# Substitutions in a nanobody against an Araneus ventricosus protein

The target is an endonuclease/exonuclease/phosphatase domain-containing protein from Araneus ventricosus.

Target sequence: MALKIVSWNCHGLQTQKEDIESIINKFQPICLGLQETYLKPHLSAKFKNYITQRNDFQHGSRASGGVACLTSWQMPSKPILLNTQLQADAIQIQLGSRITVCYLYLPPRDHIEQRHLDELIRQLPSPFFLQGDLNGHNSLG

Starting nanobody, numbered sequentially rather than by an antibody scheme: QVQLQESGGGLVQAGGSLRLSCAVSGILVSKNIMYWYRQAPGKQRELVAIILRKGRTLYADSAKGRFTISRDNTKNTVYLQMDNLKPEDTAVYYCNAYVDGEEYWGQGTQVTVSS

A model of the two together, with the target as the first chain:
């Protein structure tokens, strides 16, 4: 059995949707974090058998960055409401024990202050994992 | 019928390079996600690299910066360029496709990296 908490910078959720669905079907992740979703508020981000939690970002009228967290609908989970300017989503899942997964996207050109990271981390119930694209890295989890 | 056939393995010294090939028939590499896996003796098969339908590539942490997956759509072939090889890269390397819920595997090609 493969337990999968996976992070993926998709570089446009809508244009990559077929590939995202294929990866989901093959690997059946418990939780999949997507970065650079580039979603405008009205666009759908639904995936069969998954619950989508998203945090959209705009620069003017254009989608800019964005994160989403897809969680298997069969996994007991609770979204964590974050008060942050960082591009982040967090969810608490019951995986043998209760754990928090936080997906974070740090754009490569942004200046990130330590106090903003500290403020984010204070909002995460322990124990937690912090994952995502912190400086342009692509990761298979 | 989907068939995958790997080649290009062999013995190489640490720090060296190899290029693996996967000849594909029965599906188009331009229209399907293609994967490279490896399996070292006594270990589970592990994902190494992915090339997505639109050409974007993804890598396992152990492969990043050293391995490059690519494809030639006119030859219907997938490649894995392996640079700066280390003894821990010693494994049988497998080409893989997942199509309509079915896994397809090649026979594998042995890569042995000597120290």
């Amino acid at each position: 059995m493969a337990l999968k908490i996976v992070s993926w910078n998709c570089h446009g959720l809508q244009t990559q949707k077929e590939d995202i669905e294929s990866i989901i079907n093959k690997f059946q992740p418990i939780c999949l974090g997507l970065q650079e979703t580039y979603l405008k508020p009205h666009l759908s981000a639904k995936f069969k058998n998954y619950i989508t939690q998203r945090n959209d970002f705009q620069h003017g009228s254009r989608a800019s960055g964005g994160v989403a967290c897809l969680t298997s609908w069969q996994m007991p989970s609770k979204p964590i409401l974050l008060n942050t300017q960082l591009q982040a989503d967090a969810i608490q899942i019951q995986l043998g024990s209760r754990i928090t997964v936080c997906y974070l996207y740090l754009p490569p050109r942004d200046h990130i202050e330590q106090r903003h990271l500290d403020e984010l981390i204070r909002q995460l119930p322990s124990p937690f994992f912090l994952q995502g694209d912190l400086n342009g890295h692509n990761s298979l989890g | 019928q989907v068939q995958l056939q790997e080649s290009g393995g062999g013995l190489v010294q640490a720090g060296g390079s190899l290029r693996l090939s996967c000849a594909v028939s029965g599906i188009l590499v331009s229209k399907n996600i293609m994967y490279w896996y490896r399996q070292a003796p006594g270990k589970q098969r592990e994902l190494v690299a992915i090339i997505l339908r639109k050409g974007r590539t993804l890598y396992a942490d152990s492969a990043k910066g050293r391995f490059t997956i690519s494809r030639d759509n006119t030859k219907n072939t997938v490649y894995l360029q392996m640079d700066n090889l280390k003894p821990e890269d010693t494994a049988v390397y497998y080409c893989n496709a997942y199509v309509d819920g079915e896994e397809y595997w090649g026979q594998g090609t042995q890569v042995t990296v000597s120290s």

All structures and binding changes described here are computed predictions, not experimental observations.

## I33M and Y59T

In the starting binder, I33 of CDR1 rests against target D19 and I23, while Y59 of CDR2 makes no lasting contact. The predicted effect of I33M and Y59T on binding is a large reduction, so the starting design is kept.

M33 lies against target S22 instead, and binder Y98 loses its hydrogen bond to the backbone of target N25. Flexible methionine may fit less snugly than branched isoleucine, though Y59T could also contribute.

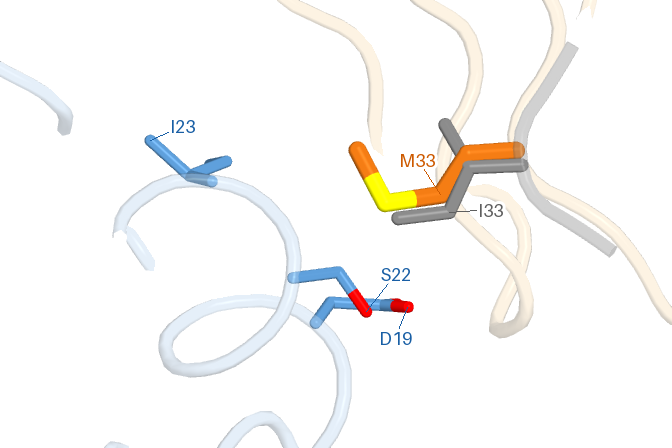
I33M beside target D19, S22 and I23, with the old side chain gray, the new one orange and target residues blue. The close-ups each come from a single predicted structure, whose polar contacts are dashed; only those that persist from model to model count as bonds in the text.

## L52F and E103D

Binder L52, in CDR2, touches target W8 and D19, and E103, in CDR3, forms a salt bridge with target K26. Introduced into the starting design, L52F and E103D produce a predicted gain in binding, and both are carried forward.

F52 keeps leucine's partners and also reaches target I23, which binder I33 stops touching. The shorter D103 preserves the salt bridge. An aromatic ring plausibly covers this hydrophobic patch more fully, but neither substitution is tested alone.

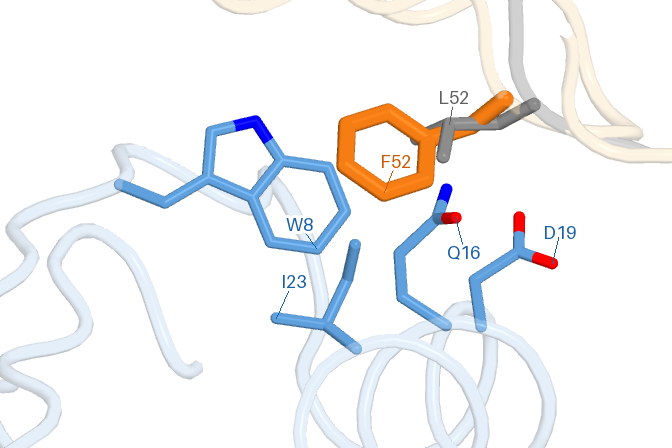
L52F with target W8, Q16, D19 and I23.

## R53K and N96K

Binder R53, in CDR2, lies along target E18 and D19, holds D19 through a salt bridge and a backbone hydrogen bond, and hydrogen-bonds to S22. Binder N96, in CDR3, hydrogen-bonds to target K26. With R53K and N96K, the binder is expected to grip the target far worse, and the pair is dropped.

The variant cannot be placed reliably on the target, so its contacts are unknown. K96 may repel target K26, and K53 may not reproduce arginine's broad hydrogen bonding.

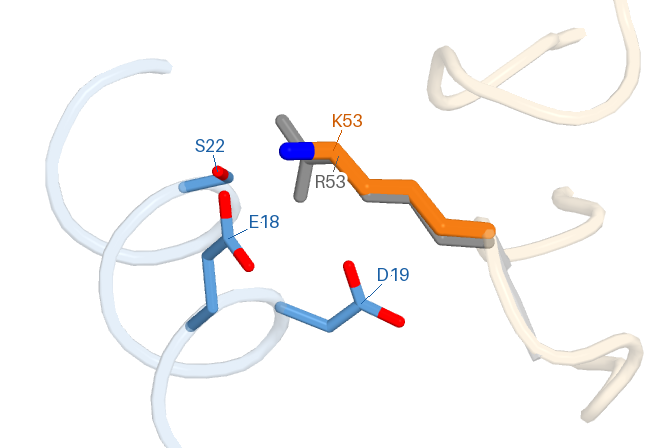
R53K laid onto the earlier design's pose, near target E18, D19 and S22.

## R56Y

Binder R56, in CDR2, touches target H11 and hydrogen-bonds to the backbone of target N9. Carrying R56Y, the binder is improved in predicted binding and becomes the best design so far.

Y56 gives up the hydrogen bond but stays against H11. Elsewhere, binder Y35 gains contact with target I23, binder Y98 regains its bond to target N25, and binder R53 loses its bond to target S22. A neutral residue may suit the histidine's surroundings better than arginine does.

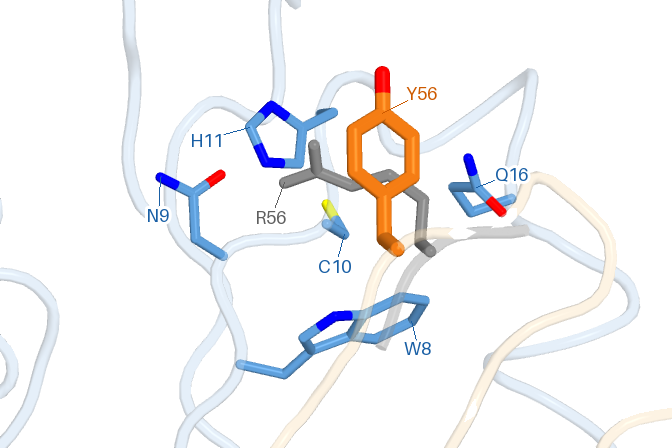
R56Y with target W8, N9, C10 and H11.

## F52L and Y56Q

Binder F52 sits against target W8, D19 and I23, and binder Y56 against target H11. The computed effect of F52L and Y56Q, judged against the best design so far, is a reduction in binding. Neither is kept.

L52 reaches the same residues as the ring, while Q56 touches target W8 and hydrogen-bonds to it and to the N9 backbone. The contact changes at binder Y35, R53 and Y98 that came with R56Y are reversed. Extra hydrogen bonds apparently fail to make up for the lost aromatic surface.

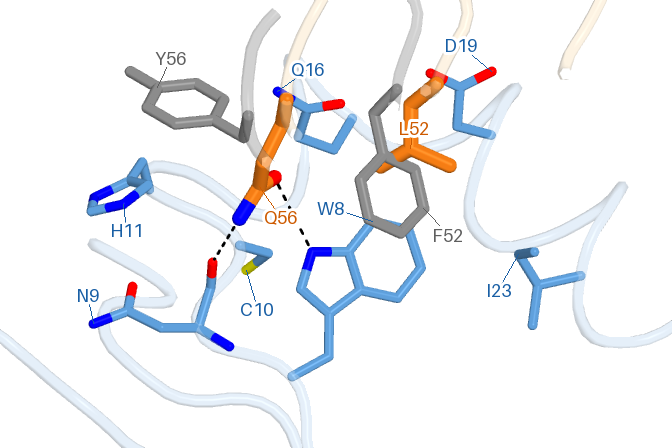
F52L and Y56Q with target W8, N9, H11, D19 and I23.

## K54N and Y56S

In the binder's CDR2, K54 leans on target Q16 and Y56 on target H11. Introduced into the best design so far, K54N and Y56S produce a modelled gain in binding, and both are carried forward.

N54 stays against Q16 and adds a hydrogen bond to the backbone of target C10. S56 leaves H11 and hydrogen-bonds to target W8. Short polar side chains lose little freedom when they form such bonds, which may explain the pair's gain.

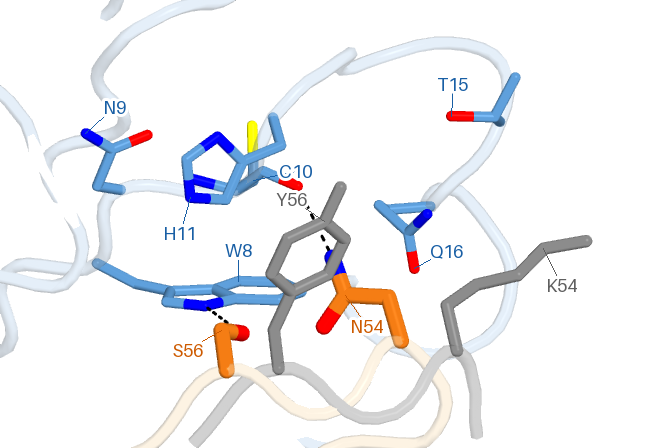
K54N and Y56S with target W8, C10, H11 and Q16.

## Y98K and D103E

In the binder's CDR3, Y98 covers target N25 and K26, and D103 pairs with the charge of K26. With Y98K and D103E, the binder is predicted to grip the target far worse, so the best design so far stands.

No dependable arrangement of the complex emerges. Since glutamate at 103 forms the salt bridge in the starting design, suspicion falls mainly on Y98K, which removes a ring and brings a positive charge near target K26.

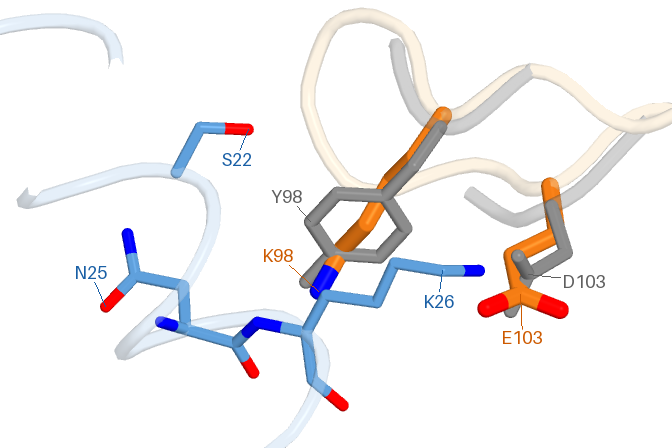
Y98K and D103E laid onto the earlier design's pose, near target S22, N25 and K26.

## L58N

Binder L58, in CDR2, rests on target W8. Carrying L58N, the binder is impaired in predicted binding relative to the best design so far, and leucine stays.

N58 trades the tryptophan contact for a hydrogen bond to the backbone of target S7. An amide must shed water to make that bond, so it probably earns less than leucine does by covering a hydrophobic ring.

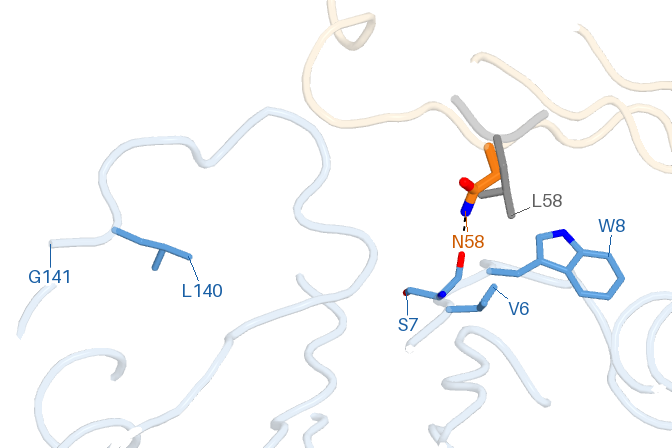
L58N with target V6, S7 and W8.

## F52E and S56H

Binder F52 spans target W8, D19 and I23, and binder S56 hydrogen-bonds to W8. The modelled effect of F52E and S56H on binding is a large reduction, and both are discarded.

E52 touches and hydrogen-bonds to W8, but leaves I23 and puts a negative charge close to D19. H56 moves to target H11, and binder N54 bonds to target Q16 in place of C10. Charge repulsion and lost hydrophobic contact are likely contributors.

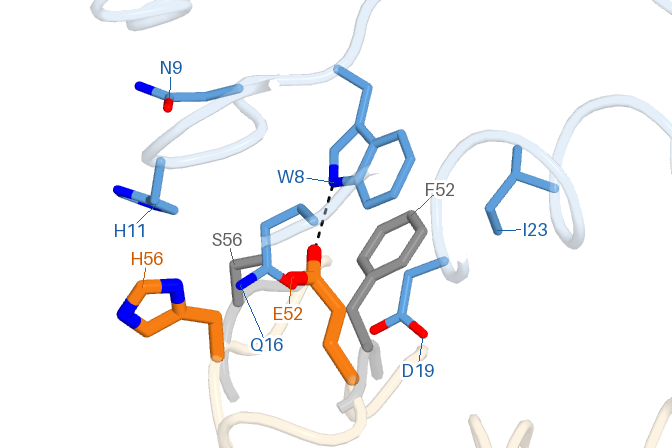
F52E and S56H with target W8, H11, D19 and I23.

## I33L and F52I

Binder I33 and F52 both touch target D19 and I23, with F52 also on target W8. Introduced into the best design so far, I33L and F52I produce a large predicted loss in binding and are not retained.

Both new residues keep the old partners, so their own contacts do not explain the result. Binder R53 no longer nestles against target E18, nor binder Y98 against target N25, suggesting that altered side-chain shapes disturb the wider fit.

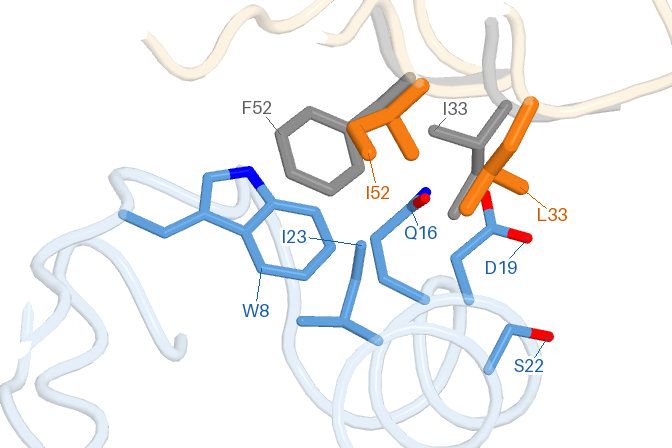
I33L and F52I with target W8, D19, S22 and I23.

## F52V and S56N

Binder F52 and S56 meet at target W8, and the phenyl ring extends to target D19 and I23. With F52V and S56N, the binder's computed grip on the target is far worse, and the variant is set aside.

V52 falls short of I23. N56 bonds to the backbone of target N9 instead of W8, and binder N54 loses its bond to target C10. Valine may leave the hydrophobic patch underfilled, while the rearranged hydrogen bonds may add to the cost.

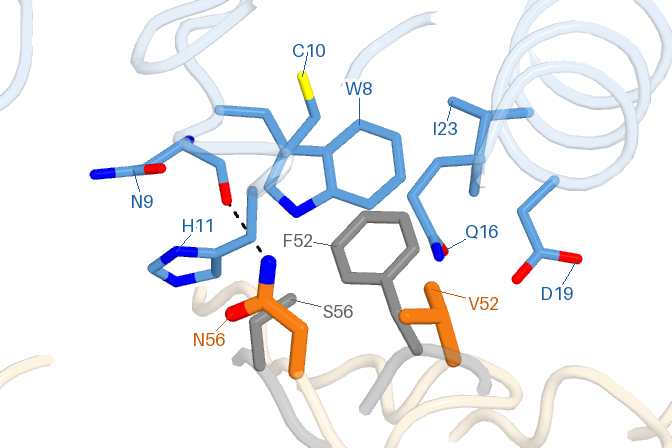
F52V and S56N with target W8, N9, C10, D19 and I23.

## F52N and R53E

Binder F52 covers target W8, D19 and I23, while its neighbor R53 forms salt bridges with target E18 and D19. Carrying F52N and R53E, the binder is severely impaired in predicted binding, and neither substitution is kept.

Its position on the target is too uncertain to assign contacts. Glutamate would probably be repelled by the acidic pair, and asparagine offers little hydrophobic surface in place of the ring.

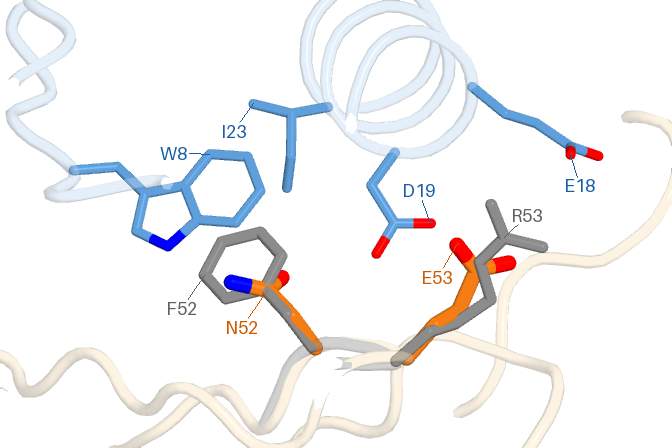
F52N and R53E laid onto the earlier design's pose, near target W8, E18, D19 and I23.

## F52Y and Y59R

Binder F52 contacts target W8, D19 and I23, whereas binder Y59 has no regular partner. The predicted effect of F52Y and Y59R, judged against the best design so far, is a large reduction in binding. Both are dropped.

Y52 keeps W8 and I23 but loses D19, and binder L58 comes away from W8. There may be no room for the added hydroxyl. R59 forms no stable contact, although an indirect effect of its charge remains possible.

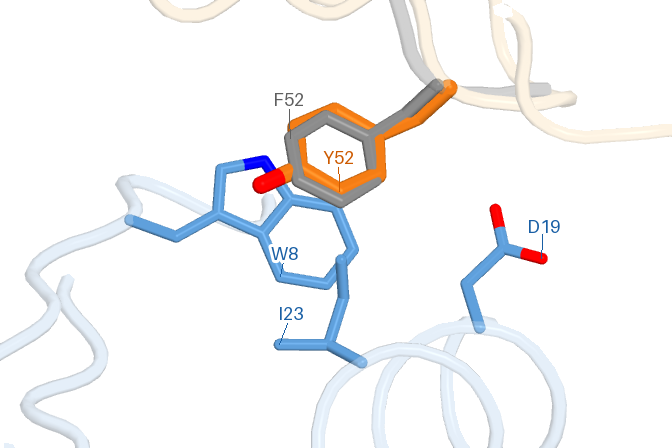
F52Y with target W8, D19 and I23.

## R53H and N96A

Binder R53 pairs with target E18 and D19, and binder N96 hydrogen-bonds to target K26. Introduced into the best design so far, R53H and N96A produce a large computed loss in binding and go no further.

H53 still touches and hydrogen-bonds to D19, but the salt bridges and the E18 contact disappear. A96 does not engage K26. Histidine is shorter than arginine and mostly uncharged, and alanine's side chain cannot hydrogen-bond, so both changes plausibly matter.

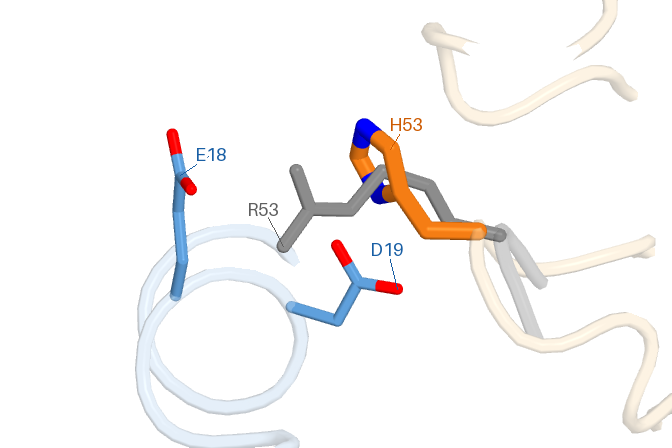
R53H with target E18 and D19.

## I33Y and Y59L

Binder I33 sits against target D19 and I23, while binder Y59 lacks a consistent contact. With I33Y and Y59L, the binder is expected to grip the target far worse, leaving the best design so far unchanged.

The modelling yields no trustworthy placement. A bulky tyrosine at 33 may crowd the target helix, though its effect cannot be separated from that of Y59L.

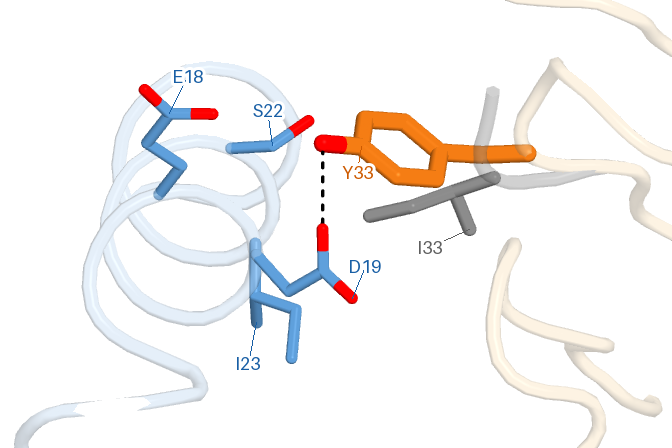
I33Y laid onto the earlier design's pose, near target E18, D19, S22 and I23.

## Y35F and Y59I

Binder Y35, in CDR1, lies against target I23, K26 and F27, and binder Y59 again has no steady partner. Carrying Y35F and Y59I, the binder is essentially unchanged in predicted binding and does not replace the best design so far.

F35 keeps the same partners, suggesting that the ring matters more than its hydroxyl. I59 stays unengaged. Unless opposing effects cancel, position 59 tolerates at least this substitution.

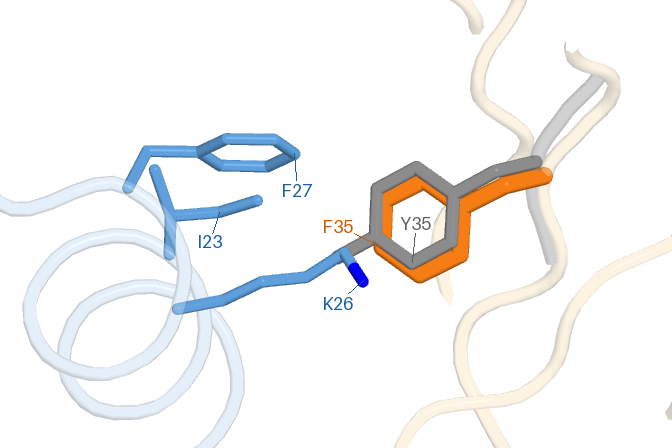
Y35F with target I23, K26 and F27.

## F52L and V99K

Binder F52 rests on target W8, D19 and I23, while V99, in CDR3, makes no persistent contact. The modelled effect of F52L and V99K on binding is a large reduction, and neither is adopted.

L52 loses D19, binder I33 leaves I23, and binder S56 loses its bond to W8. K99 finds no partner. Leucine may support the neighboring contacts less well than phenylalanine, but the drop exceeds that of the earlier F52L variant, so V99K or the changed background may also matter.

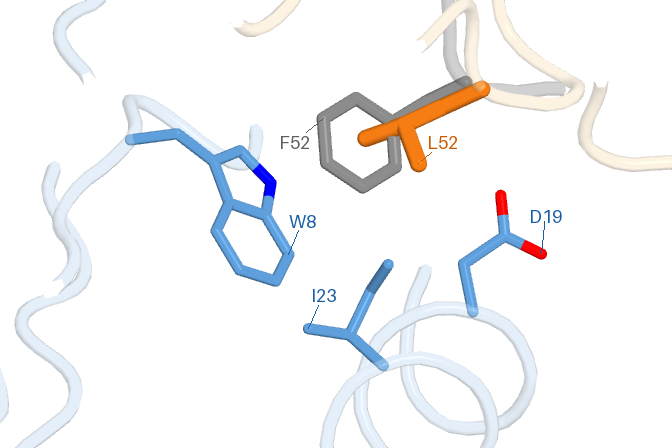
F52L with target W8, D19 and I23.

## The final design and what the target favors

The best design overall carries L52F, K54N, R56S (by way of tyrosine) and E103D. It is predicted to bind far better than the starting nanobody, and its interface is modelled with confidence.

Final sequence: QVQLQESGGGLVQAGGSLRLSCAVSGILVSKNIMYWYRQAPGKQRELVAIIFRNGSTLYADSAKGRFTISRDNTKNTVYLQMDNLKPEDTAVYYCNAYVDGEDYWGQGTQVTVSS

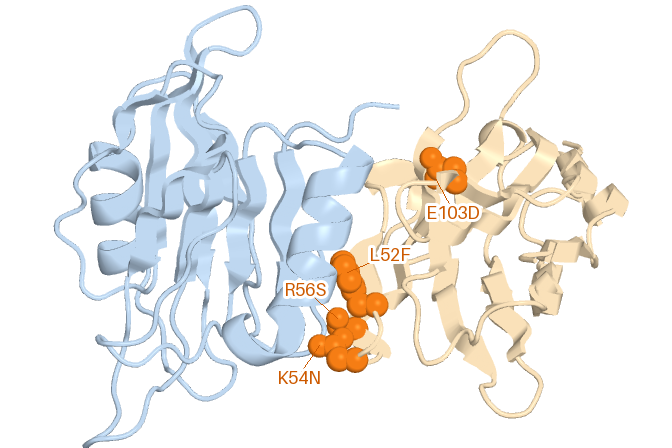
The final complex, with the target pale blue, the binder pale orange and side chains that differ from the start as orange spheres.

The predictions favor closely fitted hydrophobic side chains over target W8, I23 and F27. In the binder, that means phenylalanine at 52, isoleucine at 33, leucine at 58 and either tyrosine or phenylalanine at 35. Every variant that replaces F52 or I33 fares worse, although each also carries a second substitution.

They also favor matching the charges along the target helix. Binder R53 meets target E18 and D19, while target K26 is surrounded by the binder's acidic D103, hydrogen-bonding N96 and aromatic Y37 and Y98. Near target W8 and C10, the preferred binder pair is the short, neutral, polar N54 and S56.

The predictions argue against acidic residues at binder positions 52 and 53, lysine at 96 or 98, and a reshaped or enlarged side chain at 33, all inferred from paired substitutions. They argue most directly against trading leucine 58's contact with target W8 for a hydrogen bond.